# Designing a nanobody against YtxJ

The starting design is a 113-residue nanobody for which modelling finds no reliable way to sit on its target, the bacillithiol system protein YtxJ from Luteitalea (possibly just one domain). All structures and outcomes here are computed, not measured.

Target: MRVLTSLDALEAALASAASDPVLFFKHSETCGMSLQAHEEMRDLVADPEWPVPVYLVSVQASRPVSNAMAARFGVRHASPQVLLVRDGAVQWHTSHLAITVGAIHAAVNA

Starting nanobody: QVQLQESGGGLVQAGGSLRLSCAASGNSISRYTMGWYRQAPGKEREFVAAISRRGSAGYADSVKGRFTISRDNAKNTVYLQMNSLKPEDTAVYYCASGYNKYWGQGTQVTVSS

Backbone model:
Amino acid sequence: MRVLTSLDALEAALASAASDPVLFFKHSETCGMSLQAHEEMRDLVADPEWPVPVYLVSVQASRPVSNAMAARFGVRHASPQVLLVRDGAVQWHTSHLAITVGAIHAAVNA
Amino acid sequence: QVQLQESGGGLVQAGGSLRLSCAASGNSISRYTMGWYRQAPGKEREFVAAISRRGSAGYADSVKGRFTISRDNAKNTVYLQMNSLKPEDTAVYYCASGYNKYWGQGTQVTVSS
């Protein structure tokens, strides 16, 4: 997973994903549900065939980035939260205990 | 390289159950997300279910609550338990690795009314 810590990095990630999907993962280091979601996301990218970039945003360490994502995507903030973005638009999102490898796999292949 | 072989398909009456198996050879599946897909005549291949290396599962809405994907890494095998079968479930079912690099040849499932 690639960590986003600035607004410039967020815009670069969006530009690089214009025609290809990307995933954004908002993570809170102090939330138990976020720790479980983090393990799911690590398991997702550990598959050697996984081709979709995953960008991690720490809600506490990078709050301006987290706020900018909510404003830019028009999706209400949640923590933990995963968003699938293609062509500059959120195609799918989920949060909390619904963040699983299986759910993300289903969304990417929909 | 992983070779995948499905089995367990057949003819079943609506409301019935089938269990599909996907035996892998050539390499371990323990590091891959594994999935099931299906293709009905005249339709595009569609996602059915996937299971992570650690057993976290996801399902297409059309099968949720009726189908269960599982894996046995020691036997290098993935399963699809299909309950409450409907005629709409009639298709060739394919086992695939994570992002669909490796595919089986498929097994026919036919659900009669």

Numbering runs sequentially along each chain, without an antibody scheme. Mutations are always in the nanobody, and each variant is compared with the parent, the best design so far.

## 1. T33N/S52G

T33N in CDR1 and S52G in CDR2 together rank far better than the start. A defined pose appears: N33 rests against target D47 and V101, with a backbone hydrogen bond to D47, while G52 grazes V101. Neither mutation can be credited alone. This variant becomes the parent.

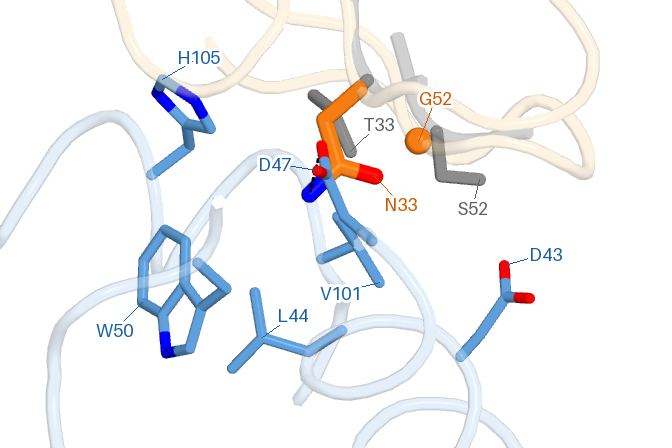
T33N/S52G near target D47 and V101, with old side chains gray, new ones orange and target residues blue. These views use one predicted model apiece and draw its polar contacts as dashes; the discussion ignores those that don't recur across predictions.

## 2. G98R

G98R in CDR3 is predicted to improve binding. Glycine hardly reached target D47 and E49, whereas arginine forms a salt bridge with E49, plausibly because a long cation suits this acidic loop. The nanobody's Y99 also gains contacts there, although Y32, N33 and Y37 each lose one. R98 is kept.

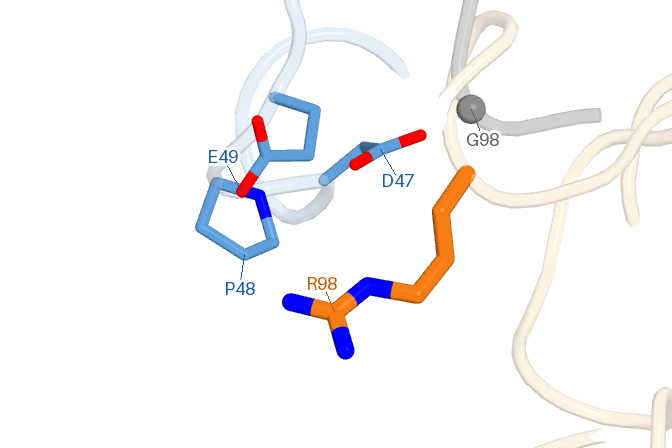
G98R beside target D47, P48 and E49.

## 3. R53W/Y99M

The pair R53W/Y99M ranks far worse, with no dependable pose. In the parent, CDR2's R53 forms a salt bridge with target D43, and Y99 lies against target E49, W50, P51 and H105. Losing either the charge or the ring could be responsible.

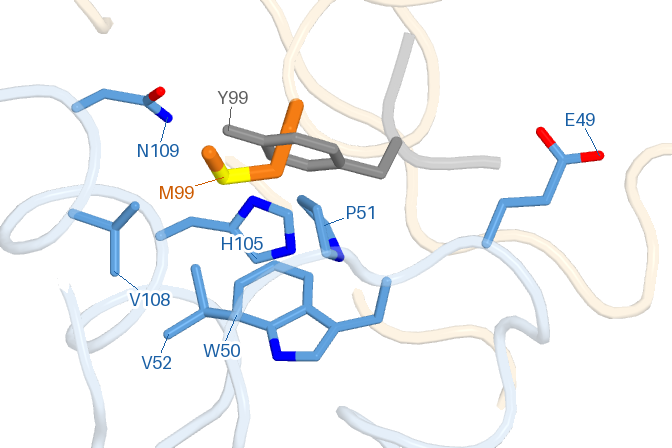
Y99M with target E49, W50, P51 and H105.

## 4. R53K

R53K is expected to help. Lysine preserves arginine's packing and salt bridge with target D43. The gains come elsewhere: framework F47 meets target H105, R98 packs against target E49, and Y99 hydrogen-bonds to target N109. Perhaps the slimmer cation lets the nanobody settle more closely. K53 joins the parent.

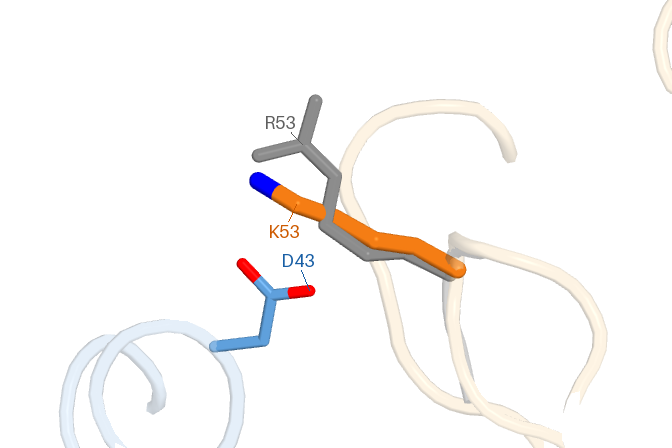
R53K beside target D43.

## 5. Y59V

Y59V in CDR2 is predicted to impair binding severely. Both side chains only brush target A106, but the nanobody's S56 loses its hydrogen bonds to the backbone of target V101 and G102. The effect may therefore be indirect, through the shape of CDR2.

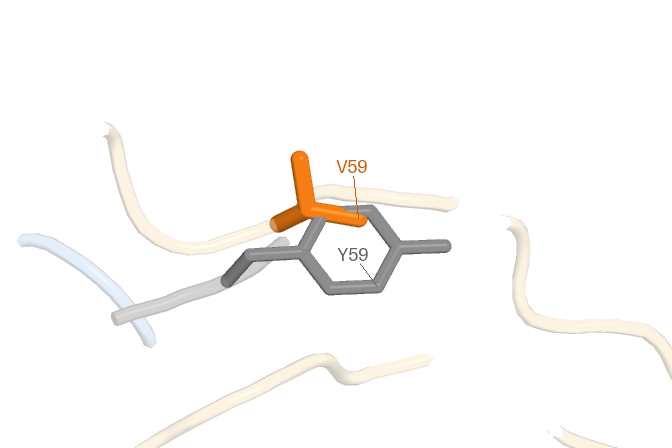
Y59V, with no target residue close enough to draw.

## 6. R54A/R98S

Combining R54A and R98S is expected to hurt greatly. CDR2's R54 gives up its salt bridge with target D43, leaving a backbone hydrogen bond, and neighbouring K53 loses its bridge too. S98 hydrogen-bonds to target D47 but no longer packs on P48. Removing two cations from an acidic surface is the likely cost, though their shares cannot be separated.

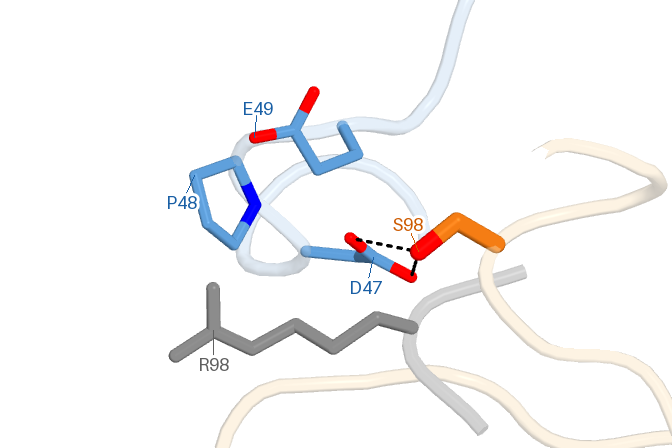
R98S beside target D47, P48 and E49.

## 7. Y59V/R98N

Y59V/R98N ranks far below the parent. N98 lies against target D47 instead of P48 and E49, and S56 again loses its bond to target V101. Since Y59V alone is already damaging, this says little about asparagine.

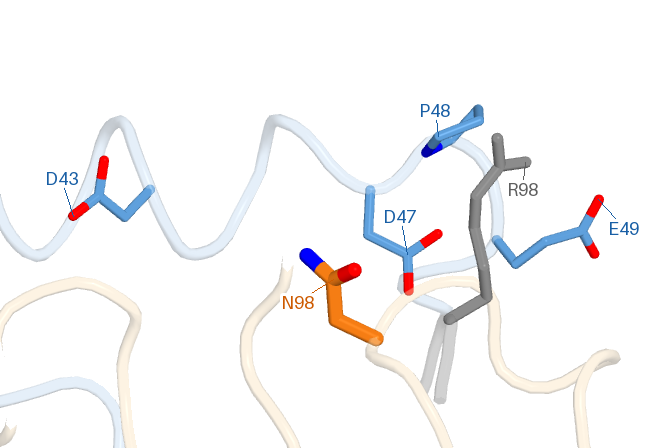
R98N with target D43, D47, P48 and E49.

## 8. N33D/A50G

With N33D/A50G, predicted binding is greatly impaired and the pose becomes uncertain. In the parent, N33 hydrogen-bonds to the backbone of target D43, and CDR2's A50 touches target H105. Aspartate may be repelled by the nearby acids, while glycine removes a packing methyl group. Either could matter.

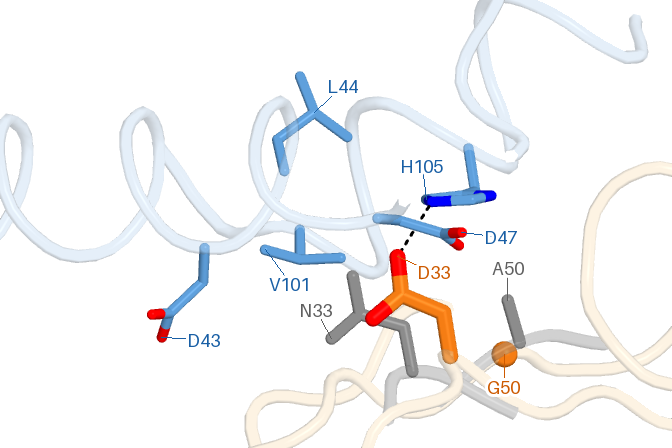
N33D/A50G near target D43, D47 and H105.

## 9. A57L

A57L in CDR2 ranks much worse. Leucine, like alanine, only skims target G102 and A103, while the nanobody's R98 and Y99 both stop packing on target E49. The extra bulk might shift the pose, but the local contacts offer no clear explanation.

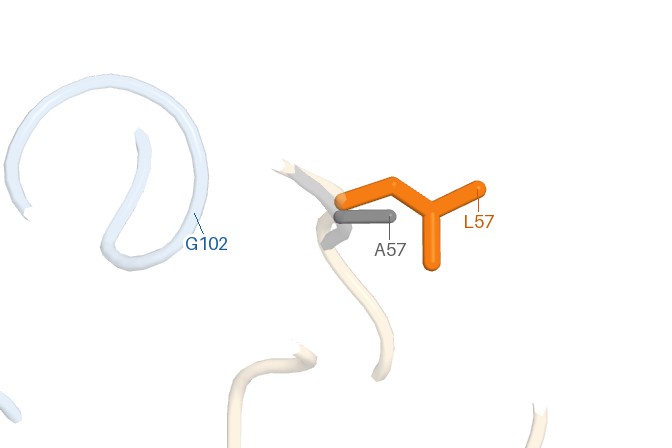
A57L near target G102.

## 10. N33T/R98G

Restoring two starting residues, N33T/R98G, is expected to hurt badly. T33 contacts target D47, V101 and H105, but G98 scarcely reaches the acidic loop. Y99 also loses its contacts with target D47 and H105. The result fits the earlier benefit of arginine, without isolating it.

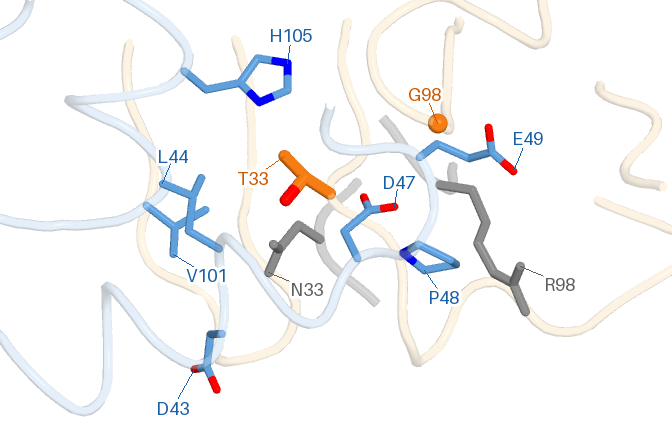
N33T/R98G with target D47, P48, E49, V101 and H105.

## 11. G52A/K101Q

G52A/K101Q ranks far worse and yields no trustworthy pose. Glutamine cannot reproduce the salt bridge from CDR3's K101 to target E49. Alanine, meanwhile, adds a methyl group where G52 just meets target V101. Lost charge and crowding are both plausible causes.

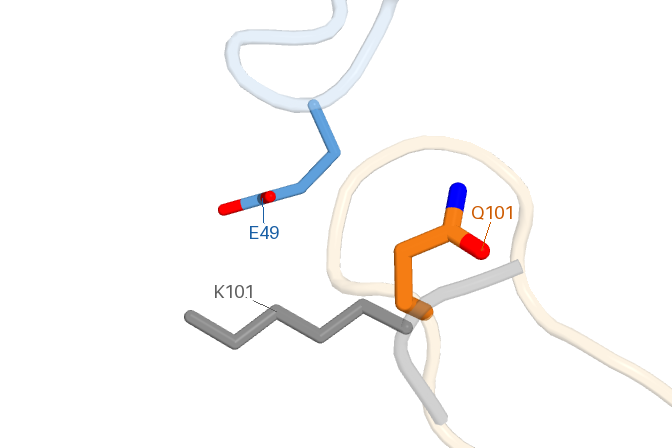
K101Q beside target E49, with the variant laid onto the parent's pose.

## 12. R98Y

A large impairment of binding is predicted for R98Y. Tyrosine packs against target D47 and P48 but gives up arginine's contact with E49. Bulk alone apparently cannot replace a flexible, positive side chain here.

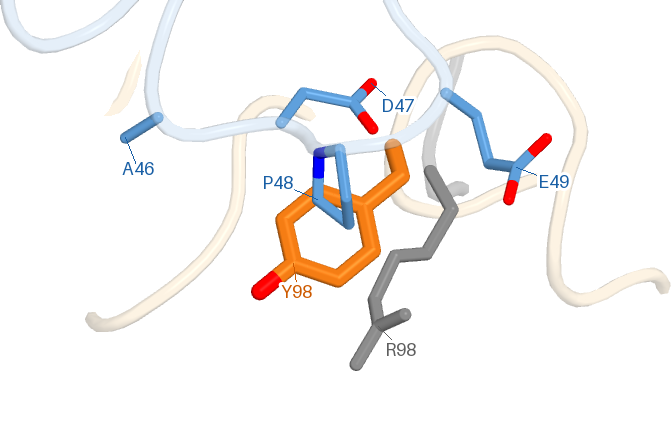
R98Y beside target D47, P48 and E49.

## 13. Y59L

Y59L ranks about level with the parent, so tyrosine stays. Leucine makes the same glancing contact with target A106. The ring thus seems dispensable, and valine's penalty may reflect its shorter length or its branching next to the backbone.

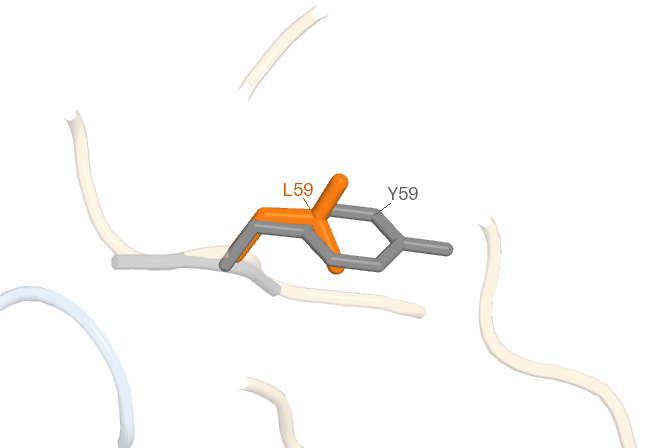
Y59L, with no target residue within drawing distance.

## 14. R98G

On its own, R98G is expected to hurt considerably. Packing on target P48 and E49 fades, K53 loses its salt bridge with target D43, and F47 leaves target H105. Arginine seems to steady the interface well beyond its own neighbours.

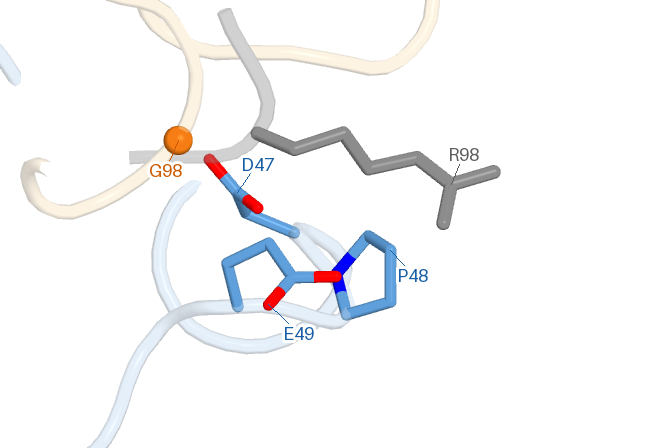
R98G beside target D47, P48 and E49.

## 15. Y99G

Y99G is predicted to impair binding sharply. Tyrosine spanned target E49, W50, P51 and H105 and hydrogen-bonded to D47 and N109. Glycine merely grazes D47 and P48. The large ring probably anchors CDR3 between the target's loop and the helix bearing H105.

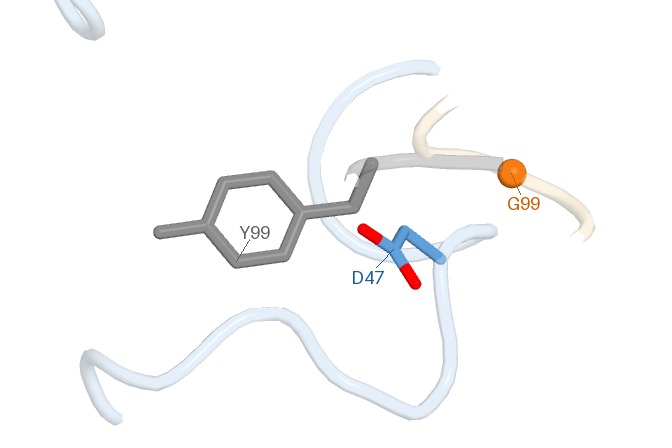
Y99G near target D47, with the parent laid onto the new pose.

## 16. N33A/N100R

Together, N33A and N100R rank better than the parent. A33 trades asparagine's contacts with target D43 and V101 for packing on H105. In CDR3, where N100 had no stable contact, the longer arginine reaches target N109 with a hydrogen bond. The nanobody's Y32 also meets target D47. Both mutations are kept, with their individual contributions unknown.

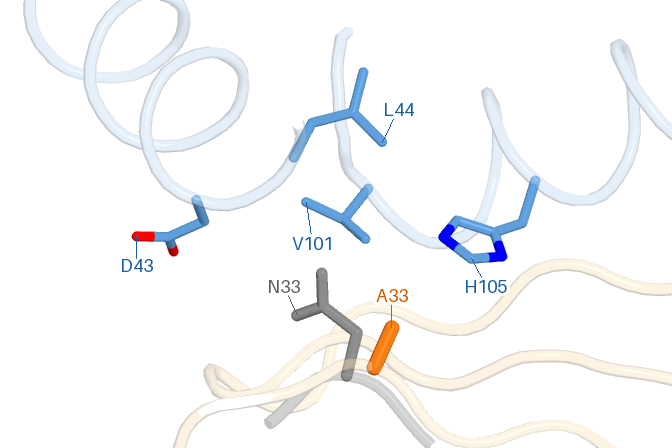
N33A near target D43, V101 and H105.

## The resulting design

Variant 16 is the best overall. It carries T33A/S52G/R53K/G98R/N100R, has a confidently modelled interface and ranks far better than the start.

Final nanobody: QVQLQESGGGLVQAGGSLRLSCAASGNSISRYAMGWYRQAPGKEREFVAAIGKRGSAGYADSVKGRFTISRDNAKNTVYLQMNSLKPEDTAVYYCASRYRKYWGQGTQVTVSS

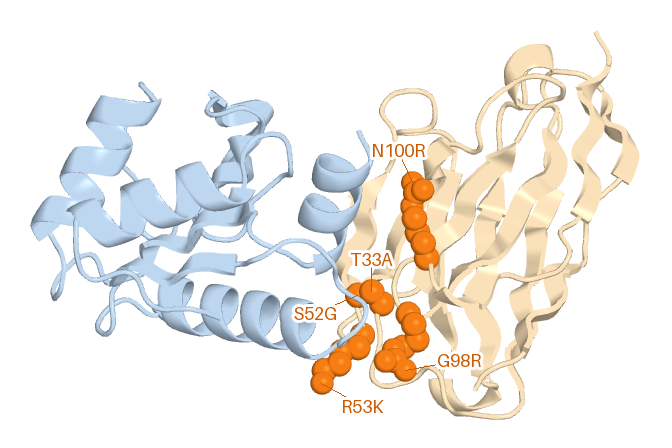
The final complex, with the target pale blue, the nanobody pale orange and side chains that differ from the start as orange spheres.

## What this target wants

The predictions favor positive side chains facing the target's acids. Nanobody K53 and R54 pair with target D43, R98 with target D47 and E49, and K101 with target E49. Single mutations support arginine over glycine or tyrosine at 98, and lysine over arginine at 53. Evidence for R54 and K101 comes only from contacts and double mutants.

Beside these charges, the models favor a large residue such as tyrosine at nanobody position 99, covering target W50, P51 and H105. The nanobody's small A33 and A50 and aromatic F47 also pack on H105. Its Y99 and R100 hydrogen-bond to target N109, and S56 to target E40 and the backbone of V101 and G102.

The predictions argue against removing the nanobody's interface cations, shrinking 99 to glycine, or placing leucine at 57 or valine at 59. Aspartate at 33, glycine at 50 and alanine at 52 are also suspect, although each appears only alongside another mutation.